How does a small protein cover a patch of greasy side chains while also accommodating the charges around it? That is the problem posed by this site on an ECF-subfamily RNA polymerase sigma-70 factor from Bacillaceae, where leucines, valine and aromatic rings lie among lysines and glutamates.

Here is the target: MVGFFKINGMKYEEIIEKYGTGIKQVAYSYVKDRHIAEDITQETFLRCFTKRKTFKGKSALHTWLYRIAINLSKDHLKTAYRTHVTVDDNLAHTENTQAPSAEQVAMNRFKEGNLTNYILDLPIDYREIIILYYFKEFNTREISEMLELPEGTVKSRLRRSKELLKDEVNEDER

And here is the starting binder, a helical miniprotein of 68 residues: MASEKRQEVIRRLLEMAREAARSSGDRADRIIDDTLEFAKALMRYPFDDDDYDNMLEAIDERLRRYRR

Predicted starting complex, target first:
């Protein structure tokens, strides 16, 4: 598609190939909708292309890319909360397939015991920390840059997120 | 549909997380850290049957260590 320009020594196509799956997974962790996560992924790389000259190399390329994706994901959540998504058949399906009902969540936890579902049920401020730290293997400094939070806040949220995860698992065990 | 062995790993990881929830202090933190690392590996790589067997064995080894 766009083969001529490079960022950080990588061609644009190589950047998409290297980071696309991880970006989509992180977007999914916020919006819990495969199609919306794909749209956020595409917009992330579009912004990577259109804003490439604003990347000054002060942070790693992956930090910059994930910051874009995270901000787009959070903007989506704010828009969906305030304005209720305009209805069409595809958007209606997306809204209908977002987070499962409380009853469905309880049944899934009981029957299958999927740890990922417990993580996705955490409040966003803690969910994102576990995803970025354990599943994307970013260190606390990188997460601090991506989320624009003090590193001390990242460390305390990481500790608290593990406590919350244990609490959720313990509640289902009873 | 996920393989029978994949479902067994998923169940064993939840058991491991529940062990962390029944623990406290450094032991609980170590168990939940290990659980999350196994969950990451399961999501990241395509597993064949030998990979599942190896992961189940690794989980069992960790659980034995925690019980010391």
């Amino acid at each position: 598609m766009v083969g001529f320009f490079k960022i950080n020594g990588m061609k644009y196509e190589e950047i998409i190939e290297k980071y696309g799956t991880g970006i989509k997974q992180v977007a999914y962790s916020y919006v819990k909708d495969r199609h919306i996560a794909e749209d956020i992924t595409q917009e992330t790389f579009l912004r990577c292309f259109t804003k490439r000259k604003t990347f000054k190399g002060k942070s790693a390329l992956h930090t910059w890319l994930y910051r874009i994706a995270i901000n787009l994901s959070k903007d989506h959540l704010k828009t969906a909360y305030r304005t209720h998504v305009t209805v069409d058949d595809n958007l209606a399906h997306t809204e209908n397939t977002q987070a499962p009902s409380a009853e469905q969540v309880a049944m899934n936890r009981f029957k299958e015991g999927n740890l990922t579902n417990y993580i996705l049920d955490l409040p966003i401020d803690y969910r994102e920390i576990i995803i970025l730290y354990y599943f994307k293997e970013f260190n606390t400094r990188e997460i601090s840059e991506m989320l624009e939070l003090p590193e001390g806040t990242v460390k305390s949220r990481l500790r608290r997120s593990k406590e919350l995860l244990k609490d959720e698992v313990n509640e289902d065990e009873r | 549909m996920a393989s029978e062995k994949r479902q067994e790993v998923i169940r064993r990881l939840l058991e491991m997380a529940r062990e962390a929830a029944r623990s406290s202090g450094d032991r609980a933190d170590r168990i939940i850290d290990d659980t999350l690392e196994f969950a990451k590996a399961l999501m990241r790589y395509p597993f064949d049957d030998d990979d599942y067997d190896n992961m189940l064995e690794a989980i069992d080894e960790r659980l034995r260590r925690y019980r010391r």

Every structure and outcome I describe is computed, so treat each as a plausible prediction that no experiment has checked.

At the start, the binder's first helix lies against target residues including Tyr118 and Val169, while its second meets Tyr134, Phe135 and Lys162. Every residue I name with a number above 100 is the target's, and the rest are the binder's. Each step mutates the working design, meaning the best so far, and is compared with it.

We begin with Arg44Thr, and predicted affinity stays about level. Neither side chain makes a lasting contact from this position on the second helix, so there is apparently little at stake in this design. Arg44 stays.

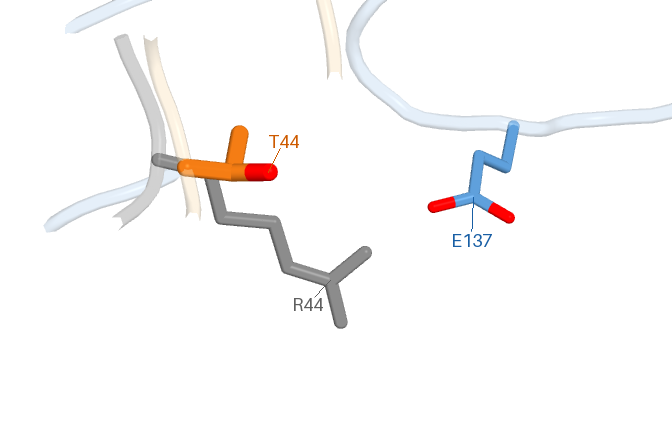
Arg44Thr near target Glu137, with the old side chain in gray, the new one in orange and target residues in blue. The close-ups each come from a single predicted structure, whose polar contacts are dashed; only those that persist from model to model count as bonds in the text.

Next comes Ala39Leu + Met43Glu, a predicted gain. On the second helix, Ala39 only grazes the target's Leu115 and Phe135, whereas leucine reaches far enough to rest against both. Position 43 trades methionine's contact with Phe135 for a hydrogen bond to Thr116. On the first helix, Ala17 now meets Leu115, and Arg18 hydrogen-bonds to the backbone of Val169. Fuller nonpolar packing and a new polar partner could both contribute, and we cannot divide the credit. Both mutations go forward.

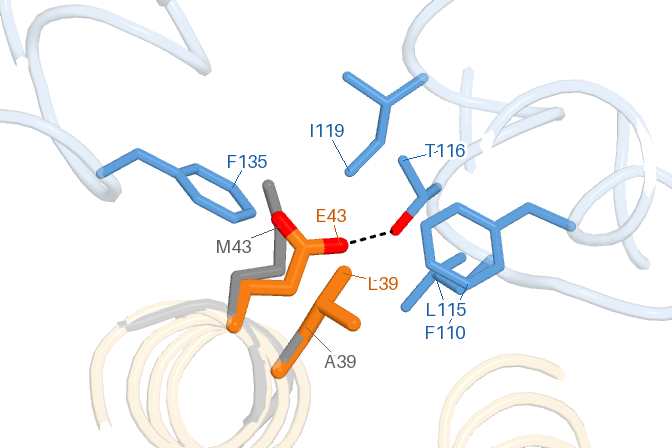
Ala39Leu + Met43Glu with target Leu115, Thr116, Ile119 and Phe135.

With Ala21Tyr + Thr35Gln, predicted affinity falls sharply. Beforehand, Ala21 sits against the target's Lys166 and Asn170, and Thr35 brushes Leu115. Afterward, the binder cannot be placed reliably, so we have no new contacts to read. A bulky ring may not fit where a methyl group did, though the glutamine could share the blame. We keep neither.

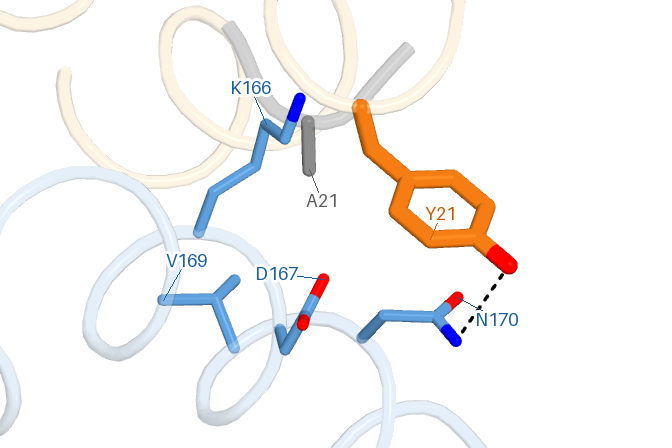
Ala21Tyr with target Lys166, Asp167, Val169 and Asn170.

Ile10Ser is expected to help, and it joins the working design. Isoleucine, on the first helix, leans on Asn114 in a target loop, while serine just skims the neighboring Gly113. A small polar group may sit more comfortably beside that loop, but the contacts alone do not explain the gain.

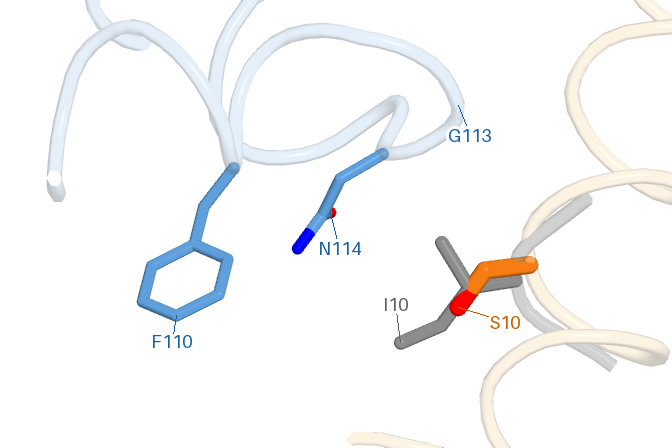
Ile10Ser with target Phe110, Gly113 and Asn114.

Lys40Arg is predicted to be advantageous. From the second helix, either residue lies against the target's Phe135 and Glu137 and forms a salt bridge with that glutamate. Since the partners are unchanged, I can only infer that arginine's broad, flat charged group suits a carboxylate beside an aromatic ring better. We carry Arg40 forward.

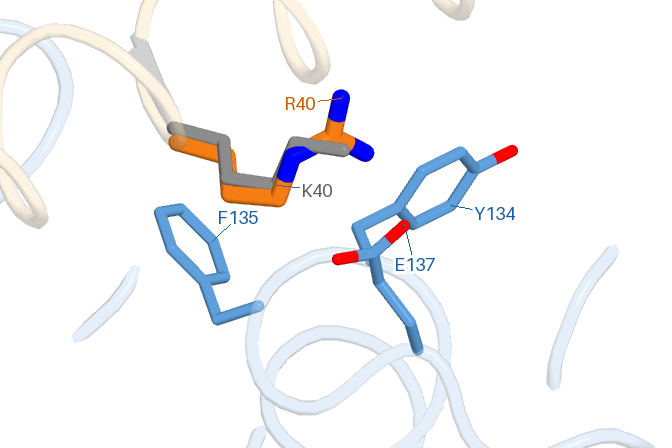
Lys40Arg with target Tyr134, Phe135 and Glu137.

Now take Arg18Gln + Leu36Glu, a large predicted loss. In the working design, Arg18 hydrogen-bonds to the target's Tyr118 and to the backbone of Val169, against which it also rests, and Leu36 lies on Tyr134. The variant has no dependable bound arrangement. Glutamine may be too short to replace arginine, and glutamate puts a charge where a nonpolar contact was. Either could be responsible, and both are dropped.

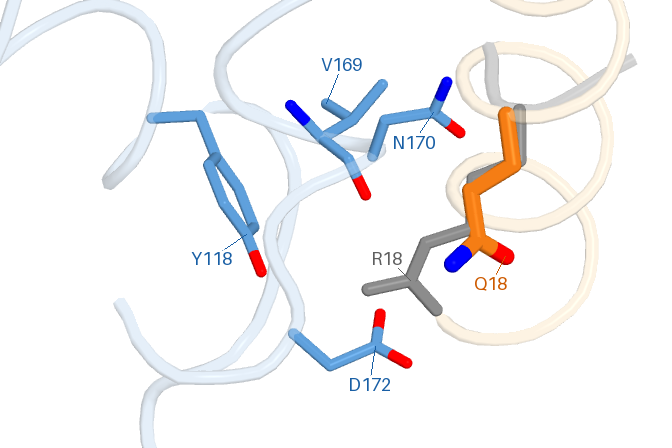
Arg18Gln, with the variant superimposed on the earlier design's pose, beside target Tyr118, Val169, Asn170 and Asp172.

Leu14Phe is expected to hurt. Leucine, on the first helix, nestles against the target's Gly113, Tyr118 and Val169, and phenylalanine meets the same residues. That leaves the loss unexplained, although a rigid ring may match this surface less well than a branched chain. Leu14 remains.

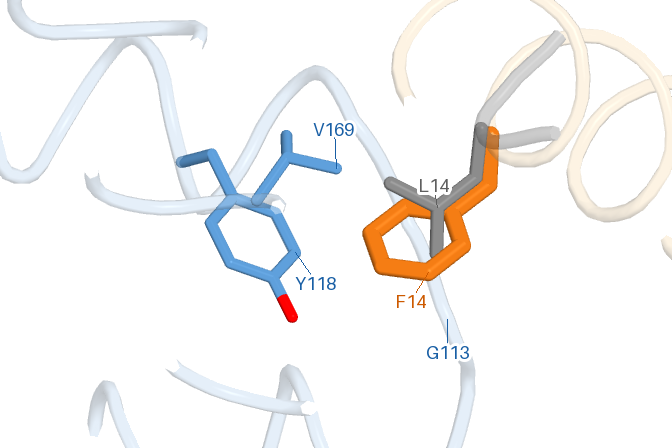
Leu14Phe with target Gly113, Tyr118 and Val169.

The pair Ala17Ile + Asp33Glu is predicted to be tolerated, with no clear benefit. Isoleucine keeps alanine's contacts with the target's Leu115 and Val169 and adds Lys166. Glutamate, like aspartate, touches and hydrogen-bonds to Tyr134 and pairs with Lys162. Elsewhere, Leu14 reaches Leu115 and Asp29 gains a salt bridge to Lys162, but Arg18 loses both its packing and its hydrogen bond with Val169. These shifts may cancel, and the working design stands.

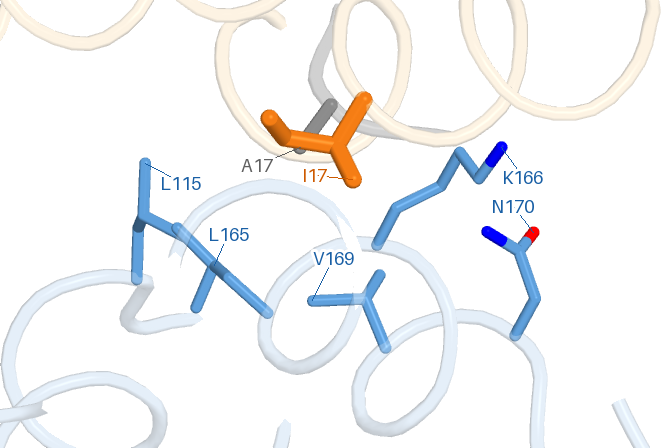
Ala17Ile with target Leu115, Leu165, Lys166 and Val169.

For Ala28Ser + Thr35Ala, predicted affinity rises. Both sit on the second helix. Ala28 hardly reaches the target's Lys166, but serine's hydroxyl makes a hydrogen bond to it. Position 35 has only a glancing contact with Leu115, before and after. The hydrogen bond is a tempting explanation, yet this step does not separate the mutations, and we adopt them together.

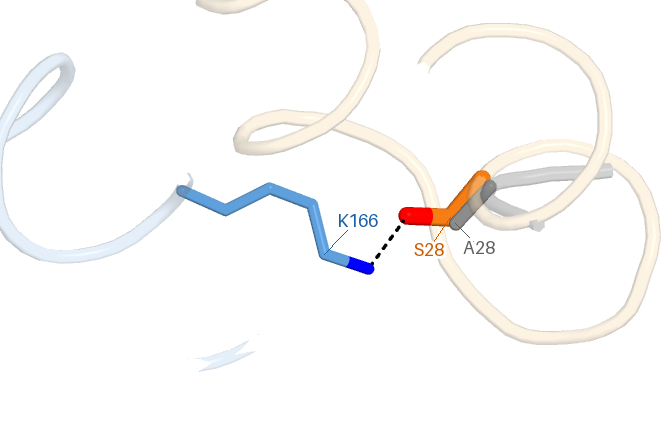
Ala28Ser with target Lys166.

Glu43Pro brings a predicted loss. The hydrogen bond to the target's Thr116 disappears, and proline finds no stable partner. Its neighbor Arg44, which by now hydrogen-bonds to the backbone of Phe135 and forms a salt bridge with Glu137, loses both interactions. Proline lacks a backbone amide hydrogen and may distort this end of the second helix. We retain Glu43.

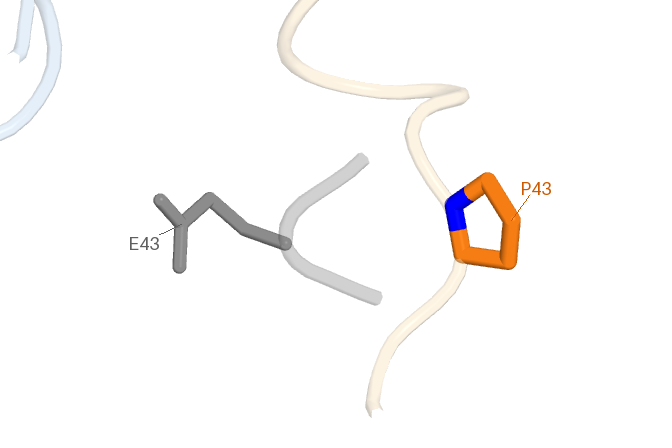
Glu43Pro, with the old binder superimposed on the new pose and no target residue near enough to draw.

Glu8Gly + Arg11Ala leaves predicted affinity essentially unchanged. Position 8, early in the first helix, has no consistent target contact in either form. Arg11 makes a backbone-to-backbone hydrogen bond with the target's Gly113, whereas alanine merely brushes that residue. This suggests that the bond is not essential, but neither mutation is kept.

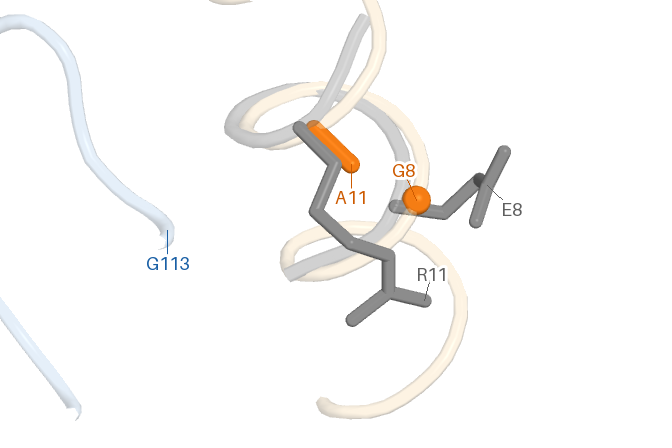
Glu8Gly + Arg11Ala with target Gly113.

Then we have Glu37Arg + Phe47Met, predicted to be neutral. Arginine reaches from the second helix to the target's Tyr134, where glutamate had no regular contact, and position 47, in a loop, stays unengaged. An added contact evidently need not bring a predicted gain. The working design is unchanged.

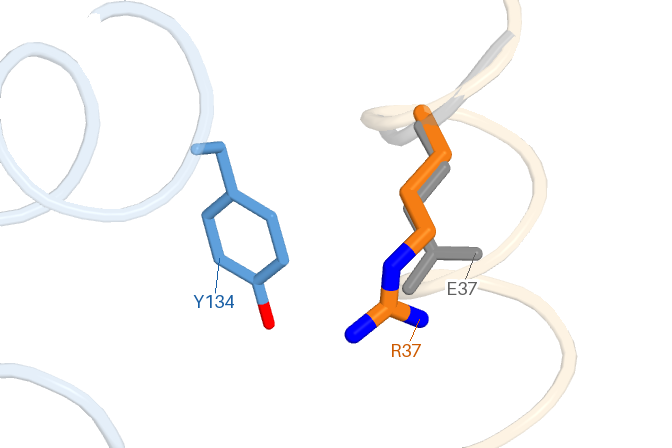
Glu37Arg with target Tyr134.

Ser28Asp is predicted to be damaging. Serine's hydrogen bond to the target's Lys166 becomes a salt bridge, which might sound like an improvement. But a carboxylate is costly to strip of water, and this one sits next to the binder's Asp29, itself close to the target's Glu163. Those penalties may outweigh the attraction, and Ser28 stays.

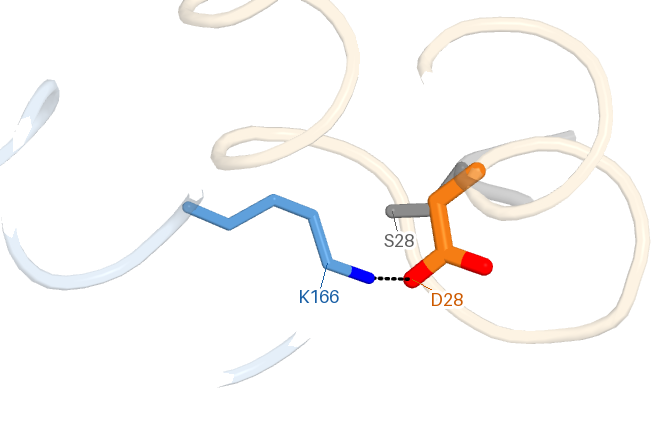
Ser28Asp with target Lys166.

With Ala21Met, predicted affinity falls steeply. Methionine touches the same target residues as alanine, Lys166 and Asn170, but Ala17 loses its contact with Val169, while Asp29 picks up a salt bridge to Lys166. The longer side chain probably wedges the first helix out of position. Crowding would also fit the earlier variant with tyrosine here. We keep alanine.

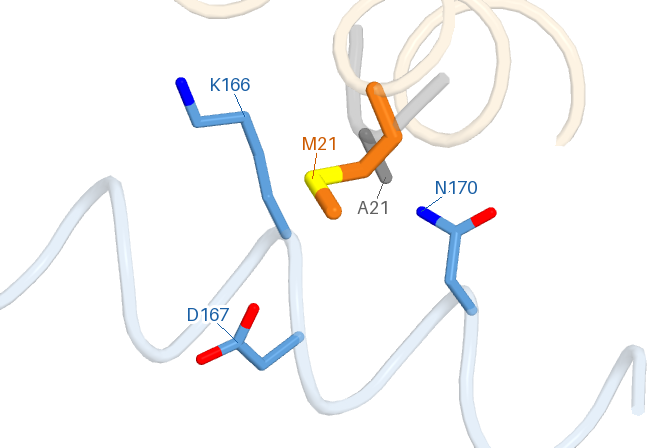
Ala21Met with target Lys166, Asp167 and Asn170.

Leu39Phe + Glu43Lys is expected to hurt badly. Phenylalanine keeps leucine's contacts with the target's Leu115, Thr116 and Phe135 and extends to Ile119. Lysine gives up glutamate's hydrogen bond and only skims Thr116 and Phe135. Meanwhile, Ala17 comes off Leu115, and Arg44 loses its bond to the Phe135 backbone. An oversized ring, the reversed charge or both may be disturbing the fit. Neither goes forward.

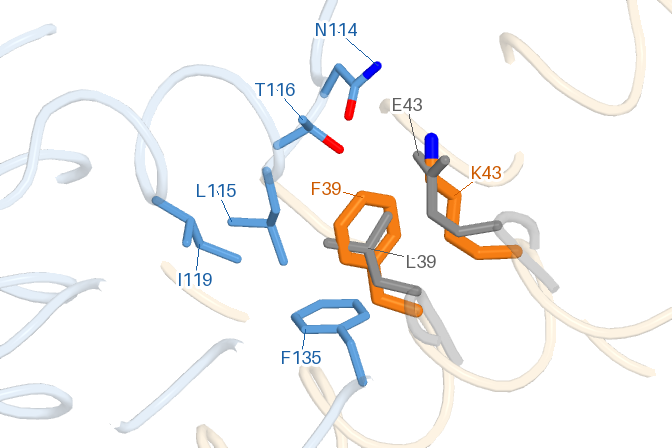
Leu39Phe + Glu43Lys with target Leu115, Thr116, Ile119 and Phe135.

Ala58Ser makes no appreciable difference to predicted affinity. This position lies on the third helix, where neither residue engages the target in any steady way, which probably explains the result. Ala58 remains.

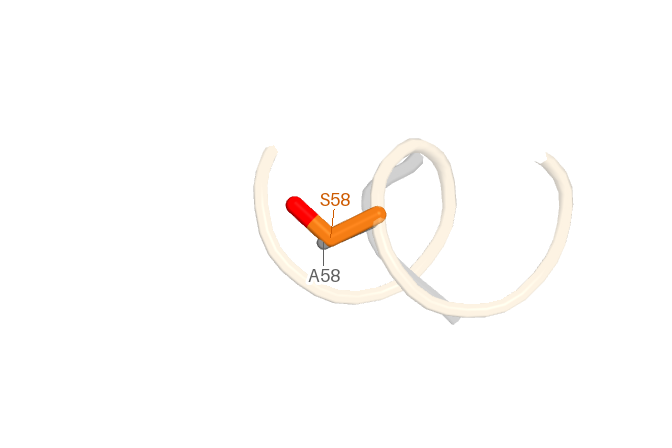
Ala58Ser, with no target residue near enough to draw.

The best design overall therefore carries Ile10Ser + Ala28Ser + Thr35Ala + Ala39Leu + Lys40Arg + Met43Glu. It shows a large predicted gain over the start, and its interface is modelled with confidence.

Here is its sequence: MASEKRQEVSRRLLEMAREAARSSGDRSDRIIDDALEFLRALERYPFDDDDYDNMLEAIDERLRRYRR

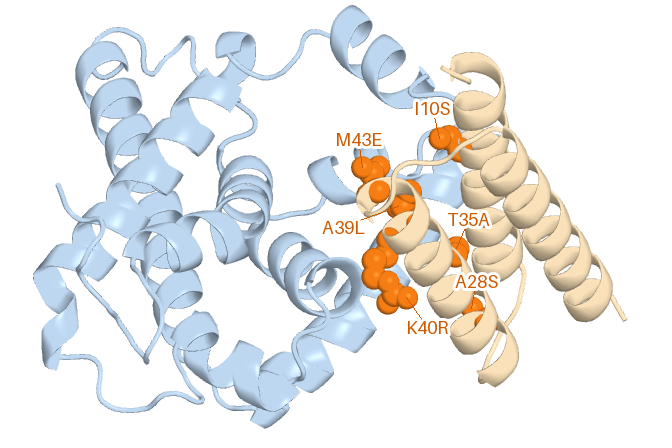
The whole final complex, with the target in pale blue, the binder in pale orange and the side chains that differ from the start as orange spheres.

So what does this target want from a binder? The predictions favor two helices presenting nonpolar side chains of moderate size: Leu14 against the target's Tyr118 and Val169, Ile32 along Lys162 and Lys166, Leu36 on Tyr134, and Leu39 against Leu115 and Phe135. They favor small residues too, with alanine at 21, facing Lys166 and Asn170, and serine at 10, beside the Gly113 loop.

Around that core, they favor well-placed polar groups: Arg18 at the backbone of Val169, Ser28 at Lys166, an acid at 33 for Tyr134 and Lys162, Glu43 at Thr116, and Arg40, joined by Arg44, at Glu137. Several of these preferences rest on paired mutations or on modelled contacts alone.

The predictions argue most directly against bulk at 21, phenylalanine at 14, aspartate at 28 and proline at 43. From paired mutations, they also warn against glutamine at 18 with an acid at 36, and phenylalanine at 39 with lysine at 43. On this surface, they favor a side chain that fits while leaving its neighbors' contacts intact.